User: What is the target?

Expert: The protein component of ribonuclease P, a tRNA-processing enzyme, from Candidatus Firestonebacteria.

User: Here are the sequences.

Target: MIDSLTSNEVKKLFEKGKRIRGRDISLIIGESGSGHFRFAVLPAKVKPAVKRNAVRRAVREAVRNLREELPKKKTAAIITSEKILKKSKEEILSIVKKMFTESGLL

Starting minibinder, 72 residues: NPFFAGLSREEAEEKIYQQLADYYENIDAPFDEDYEPNPDNPPPEPGETEEELLDRLVRKAVRLLDELDAMQ

Predicted complex (target, then binder):
Amino acid sequence: MIDSLTSNEVKKLFEKGKRIRGRDISLIIGESGSGHFRFAVLPAKVKPAVKRNAVRRAVREAVRNLREELPKKKTAAIITSEKILKKSKEEILSIVKKMFTESGLL
Amino acid sequence: NPFFAGLSREEAEEKIYQQLADYYENIDAPFDEDYEPNPDNPPPEPGETEEELLDRLVRKAVRLLDELDAMQ
């Protein structure tokens, strides 16, 4: 899996991707030609760079724990706020796994 | 373009991605009764749905990505 998207992939996701809104995270899902699951974490309403990076690390860790189950032909944008930082690593993994299951990524 | 003034490529991309994420998470706010328009929360046009407003804001941000790519 690859934890970044090119600007062209971000553009395609936001223009044409499947939008799925959740309580704690939201997803936009598209196709990948790279043979890997590709994703980006996009912090919303998070101004300090330190907190944006903390949100990215927390969500990336959860996605990494699922890497063996992830589809190789999909891209995703994962949108969340700094509120995710109030949750434990186990809670974040549960949230991501549930959302990926409900969206058809898992 | 004044949006990019003083920004590296990476900083400009981050700014655009933040706008996209903010639009996505805050799209319902312009439809509240007590909504106050501002540049970050533009008002819907008459009859515009949340999905239509989001599409319009996304196209605006995507244009910024196209401009950024063209500057290379």

What is the site like?

Expert: The binder's helices cover the target's hydrophobic Val10, Phe14, Ile28, Leu42 and Ile79, amid its positively charged Lys11, Arg19, Arg21, Lys45, Arg52 and Arg56. All structures and binding changes here are computed, not measured.

User: Do lysine in place of Glu25 and tryptophan in place of Val62 cost the binder anything?

Expert: Yes, a lot of predicted binding. Lys25 loses glutamate's hydrogen bond to the target's Ser26 and contact with its Ile79, while Trp62 keeps valine's partners. Added charge or bulk could be responsible, and the starting design stays.

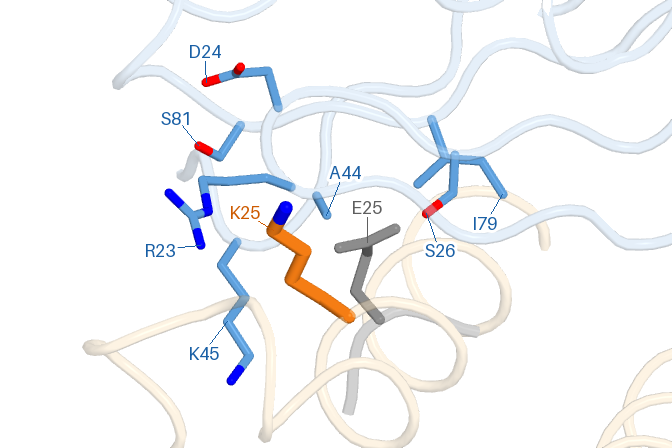
Lysine in place of Glu25 near the target's Ser26, Ala44 and Ile79, with the old side chain gray, the new orange and the target blue. Only one of the repeated predictions is pictured each time, with dashes for its possible hydrogen bonds; the description keeps to bonds found in a majority of the models.

User: Does isoleucine in place of both Val58 and Val62 hold the target more firmly?

Expert: Yes, more firmly in the prediction, making this the best design so far. Position 58 still meets the target's Phe14, and 62 its Lys11 and Glu15. Slightly larger side chains probably fit more snugly, though neither swap earns separate credit.

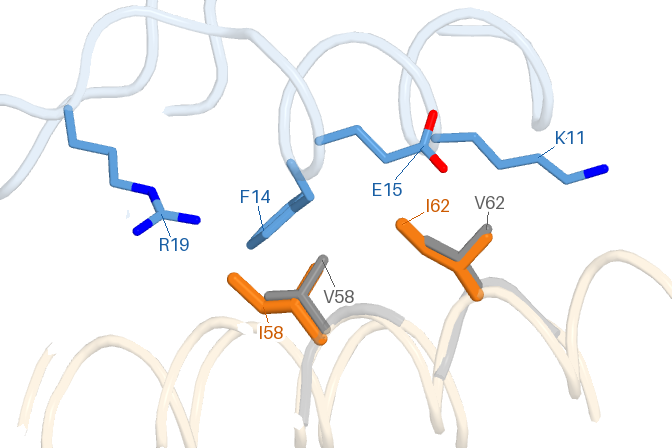
Isoleucine in place of Val58 and Val62, beside the target's Lys11, Phe14 and Glu15.

User: Building on that, tyrosine in place of Asp22 and glutamate in place of Leu65: stronger or weaker?

Expert: Much weaker, as modelled. Tyr22 loses aspartate's hydrogen bond to the backbone of the target's Lys45, and Glu65 only grazes its Lys11, where leucine rested. Either loss could matter.

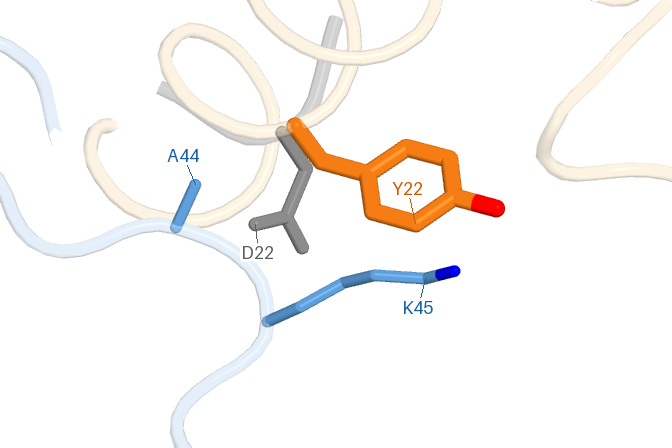
Tyrosine in place of Asp22, by the target's Ala44 and Lys45.

User: Is there a cost to phenylalanine in place of Glu51?

Expert: Yes, predicted binding falls. Glutamate forms a salt bridge with the target's Arg19, which the uncharged ring hardly reaches. The binder's Asp55 loses its bridge to that arginine too.

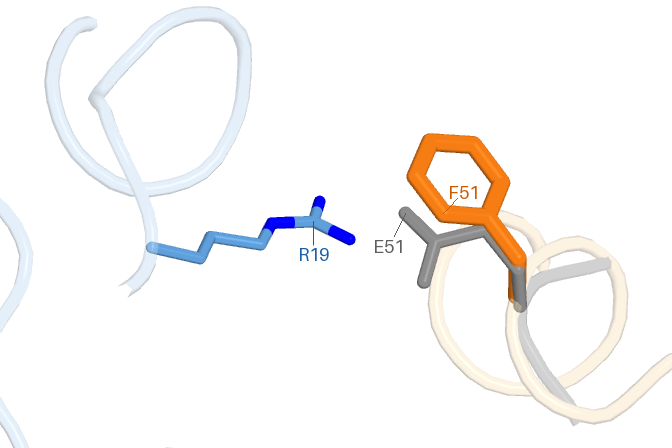
Phenylalanine in place of Glu51, near the target's Arg19.

User: Is the hold firmer with glutamate in place of Tyr17 and arginine in place of Glu51?

Expert: No, it is predicted to be far looser. Glu17 keeps tyrosine's contact with the target's Leu42 but not its Val10, and Arg51 sets a positive charge beside the target's Arg19. Lost packing and repulsion may both contribute.

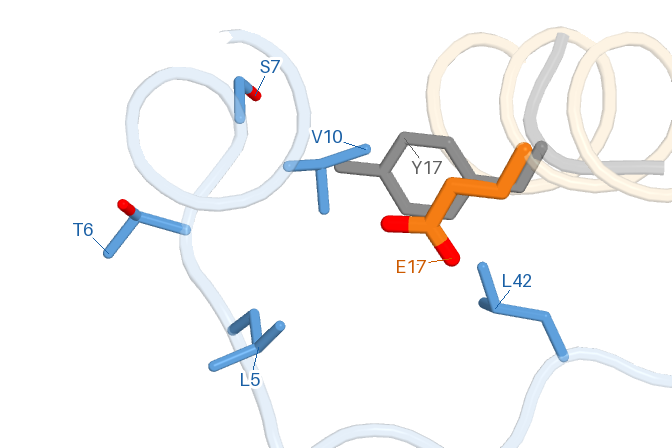
Glutamate in place of Tyr17, with the target's Val10 and Leu42.

User: Stronger or weaker with asparagine in place of Leu65?

Expert: Far weaker, by prediction. Asparagine hydrogen-bonds to the target's Ser7 but gives up leucine's packing against its Lys11. A hydrophobic group along lysine's carbon chain seems worth more.

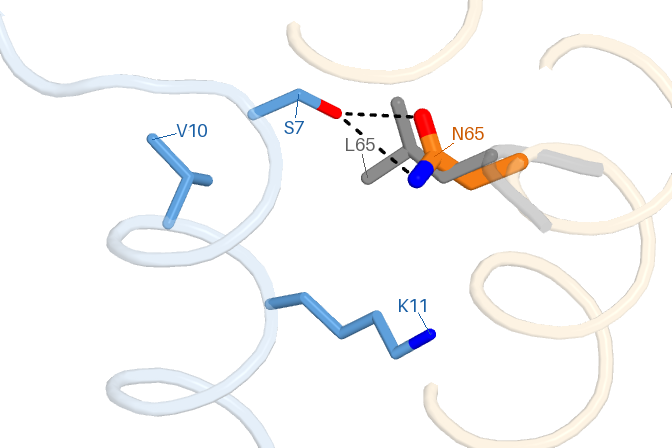
Asparagine in place of Leu65, by the target's Ser7 and Lys11.

User: Do we lose anything with glutamate in place of Asp22?

Expert: Yes, computed binding drops. Contact with the target's Lys45 remains, but the hydrogen bond to its backbone goes. The charge is unchanged, so aspartate's shorter reach probably matters.

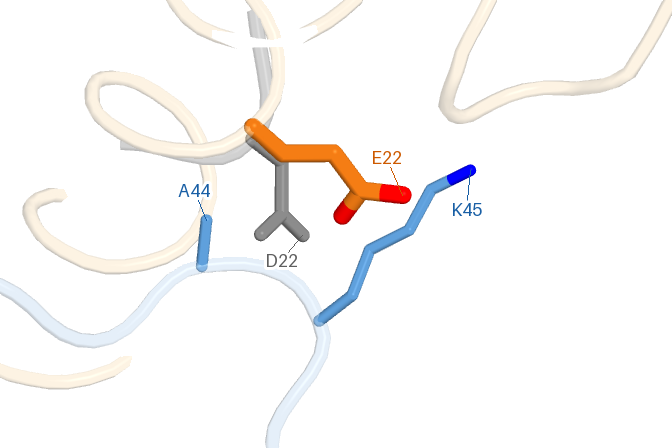
Glutamate in place of Asp22, near the target's Ala44 and Lys45.

User: Does glutamate in place of Asp40 tighten the hold?

Expert: No, the predicted hold is about the same, so Asp40 stays. This binder loop residue goes from brushing the target's Lys47 to forming a salt bridge with it, perhaps too exposed to water to help.

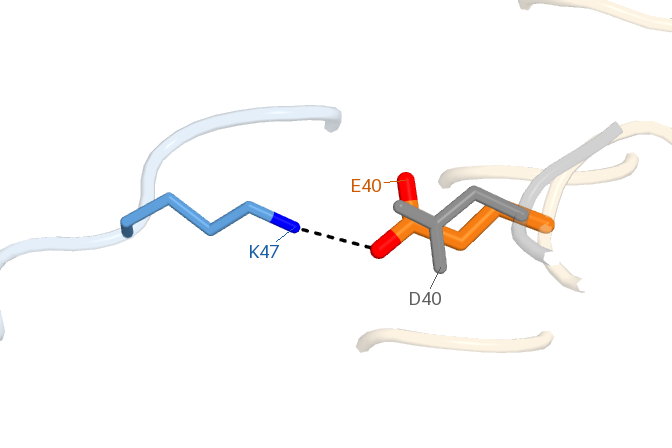
Glutamate in place of Asp40, beside the target's Lys47.

User: Which way does tryptophan in place of Ile62 go?

Expert: Toward much weaker predicted binding. It adds the target's Val10 to isoleucine's contacts, but the binder's Leu65 and Asp69 lose the target's Lys11. The large ring probably crowds its neighbours.

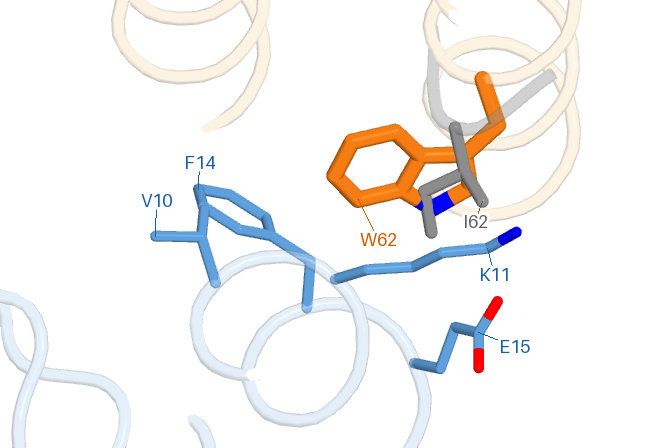
Tryptophan in place of Ile62, among the target's Val10, Lys11 and Glu15.

User: Is there a penalty for glycine in place of Glu13 and threonine in place of Ala21?

Expert: Yes, a large predicted one. Glu13 only skimmed the target's Ser7, and Thr21 keeps alanine's contacts with its Leu42 and Ala44, yet the binder's Gln18 loses the target's Arg52. Glycine may loosen the helix, or threonine may be too bulky.

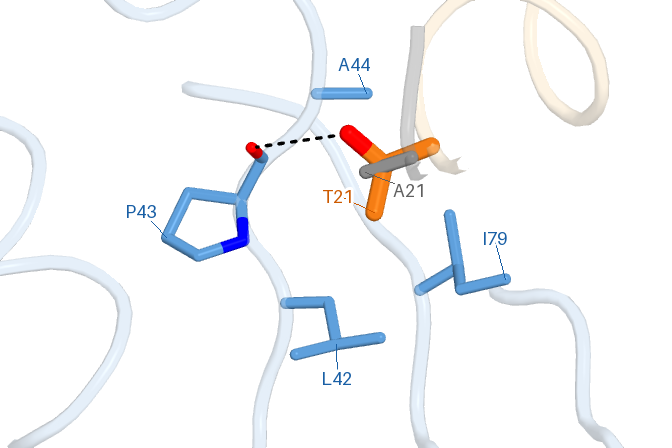
Threonine in place of Ala21, against the target's Leu42 and Ala44.

User: Would aspartate in place of Tyr24 grip more firmly?

Expert: No, less firmly in the model. Aspartate gains salt bridges to the target's Arg19 and Arg21, but loses the ring's contact with its Ser26 and Ile28 and the hydrogen bonds to its Ile20 and Leu27 backbone. Charge apparently cannot make up for filling this space.

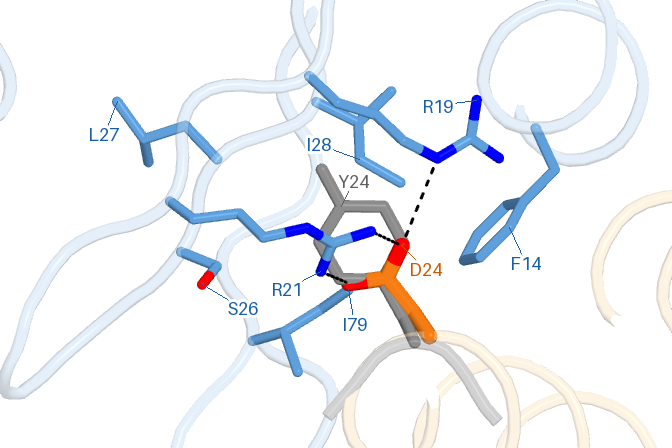
Aspartate in place of Tyr24, among the target's Arg19, Arg21, Ile28 and Ile79.

User: Asparagine in place of Gln18 and aspartate in place of Glu51: stronger or weaker?

Expert: Weaker, the prediction says. Asn18 loses the hydrogen bond to the target's Arg52, and Asp51 the salt bridge to its Arg19. Both seem too short, though their effects are not separated.

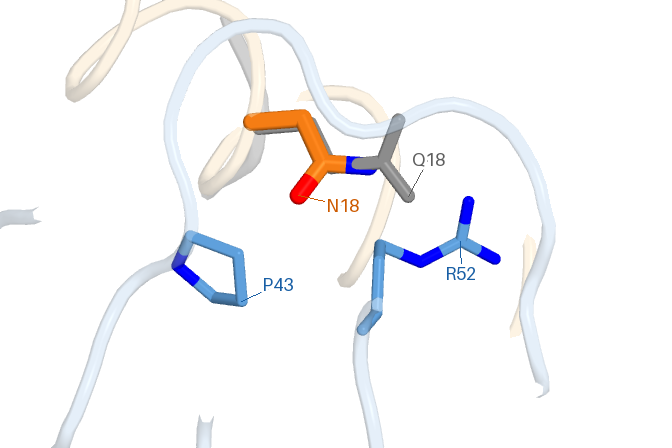
Asparagine in place of Gln18, near the target's Pro43 and Arg52.

User: Does phenylalanine in place of Tyr24 cost us binding?

Expert: No, it gains predicted binding and becomes the best design so far. The hydrogen bonds to the target's Ile20 and Leu27 backbone go, but the ring still nestles among its Arg19, Arg21, Ser26, Ile28 and Ile79. Perhaps those bonds never repaid the cost of burying tyrosine's hydroxyl.

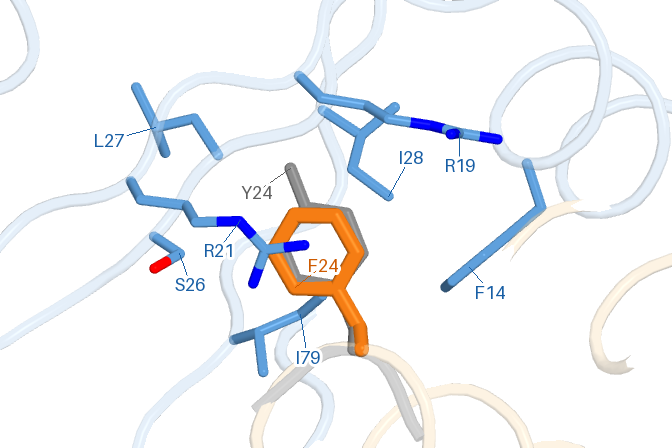
Phenylalanine in place of Tyr24, with the target's Arg19, Arg21, Ser26, Ile28 and Ile79.

User: From there, is the hold firmer with aspartate in place of both Glu14 and Glu25?

Expert: No, it is computed to be looser. Position 14 still bridges to the target's Arg52 and Arg56, and 25 still meets its Ala44, so the contacts do not explain the drop.

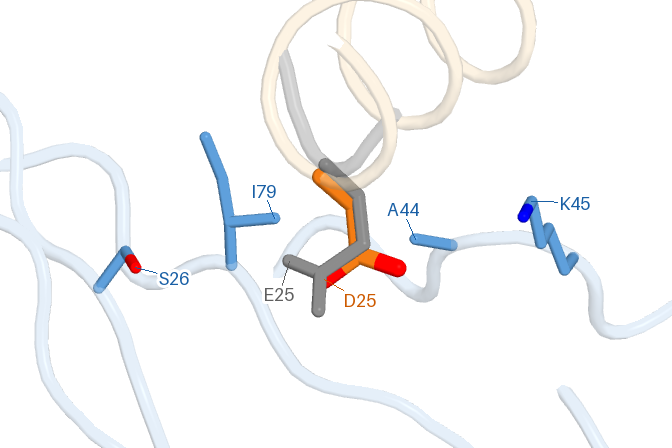
Aspartate in place of Glu25, near the target's Ala44 and Lys45.

User: Is methionine in place of Leu20 stronger or weaker?

Expert: Neither; predicted binding is about equal, and leucine stays. Both lie against the target's Phe14, which seems to accept either hydrophobic chain.

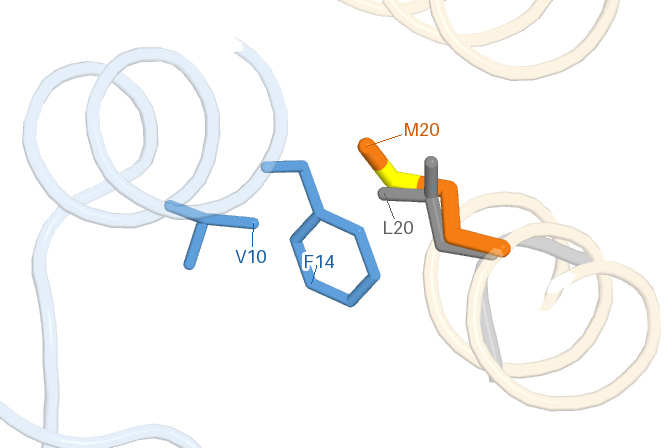
Methionine in place of Leu20, by the target's Val10 and Phe14.

User: Do aspartate in place of Glu25 and valine in place of Ile27 carry a cost?

Expert: Yes, modelled binding falls, although Asp25 adds a salt bridge to the target's Lys45 and valine, like isoleucine, only grazes its Arg21. Aspartate's poorer fit for helices might contribute, but it is not tested alone.

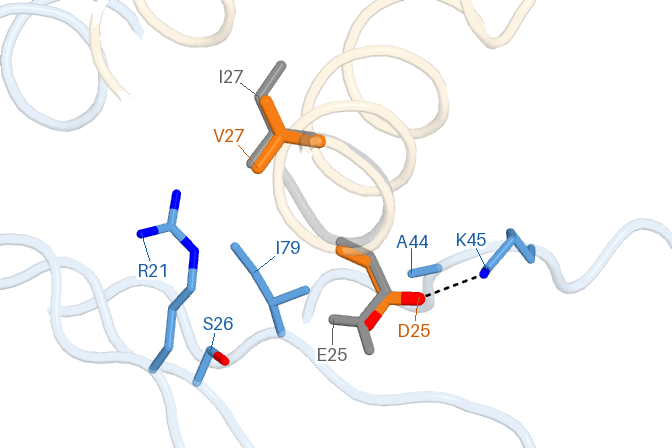
Aspartate in place of Glu25 and valine in place of Ile27, near the target's Arg21, Ala44 and Lys45.

User: Do methionine in place of Leu20 and aspartate in place of Glu51 bind more firmly?

Expert: No, less firmly, as predicted. Met20 keeps the target's Phe14, but Asp51 loses the salt bridge to its Arg19, and the binder's Gln18 loses its hydrogen bond to the target's Arg52. Methionine alone made little difference, which points to aspartate.

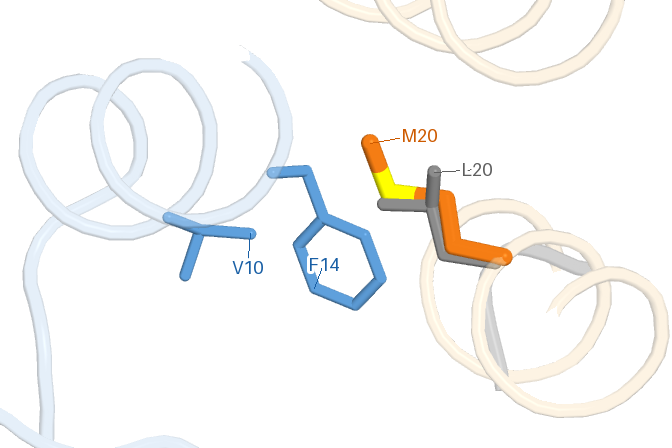
Methionine in place of Leu20, beside the target's Val10 and Phe14.

User: Which design is best overall?

Expert: The one carrying Phe24, Ile58 and Ile62, predicted to bind far better than the start, with a confidently modelled interface.

Its sequence: NPFFAGLSREEAEEKIYQQLADYFENIDAPFDEDYEPNPDNPPPEPGETEEELLDRLIRKAIRLLDELDAMQ

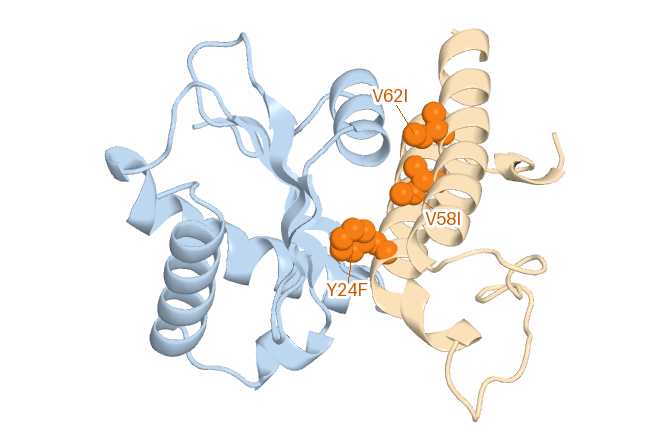
The final complex, with the target pale blue, the binder pale orange and the changed side chains as orange spheres.

User: What does this target want from a binder?

Expert: The predictions favor well-fitted hydrophobic side chains: Phe24 against the target's strands, leucine or methionine at 20 and Ile58 over its Phe14, and Ile62 and Leu65 along its Lys11. Tyr17 and a small Ala21 cover the target's Leu42, though both are changed only in paired swaps.

Around these, they favor polar side chains of suitable reach: Glu51 for the target's Arg19, Asp22 for its Lys45 backbone, and probably Gln18 for its Arg52 and glutamate at 25. The binder's Glu14, Asp55, Asp66 and Asp69 supply further salt bridges.

They disfavor tryptophan at 62, small polar groups at 24 or 65, and probably positive charge at 25 or 51. A new salt bridge or hydrogen bond is not expected to pay for lost packing.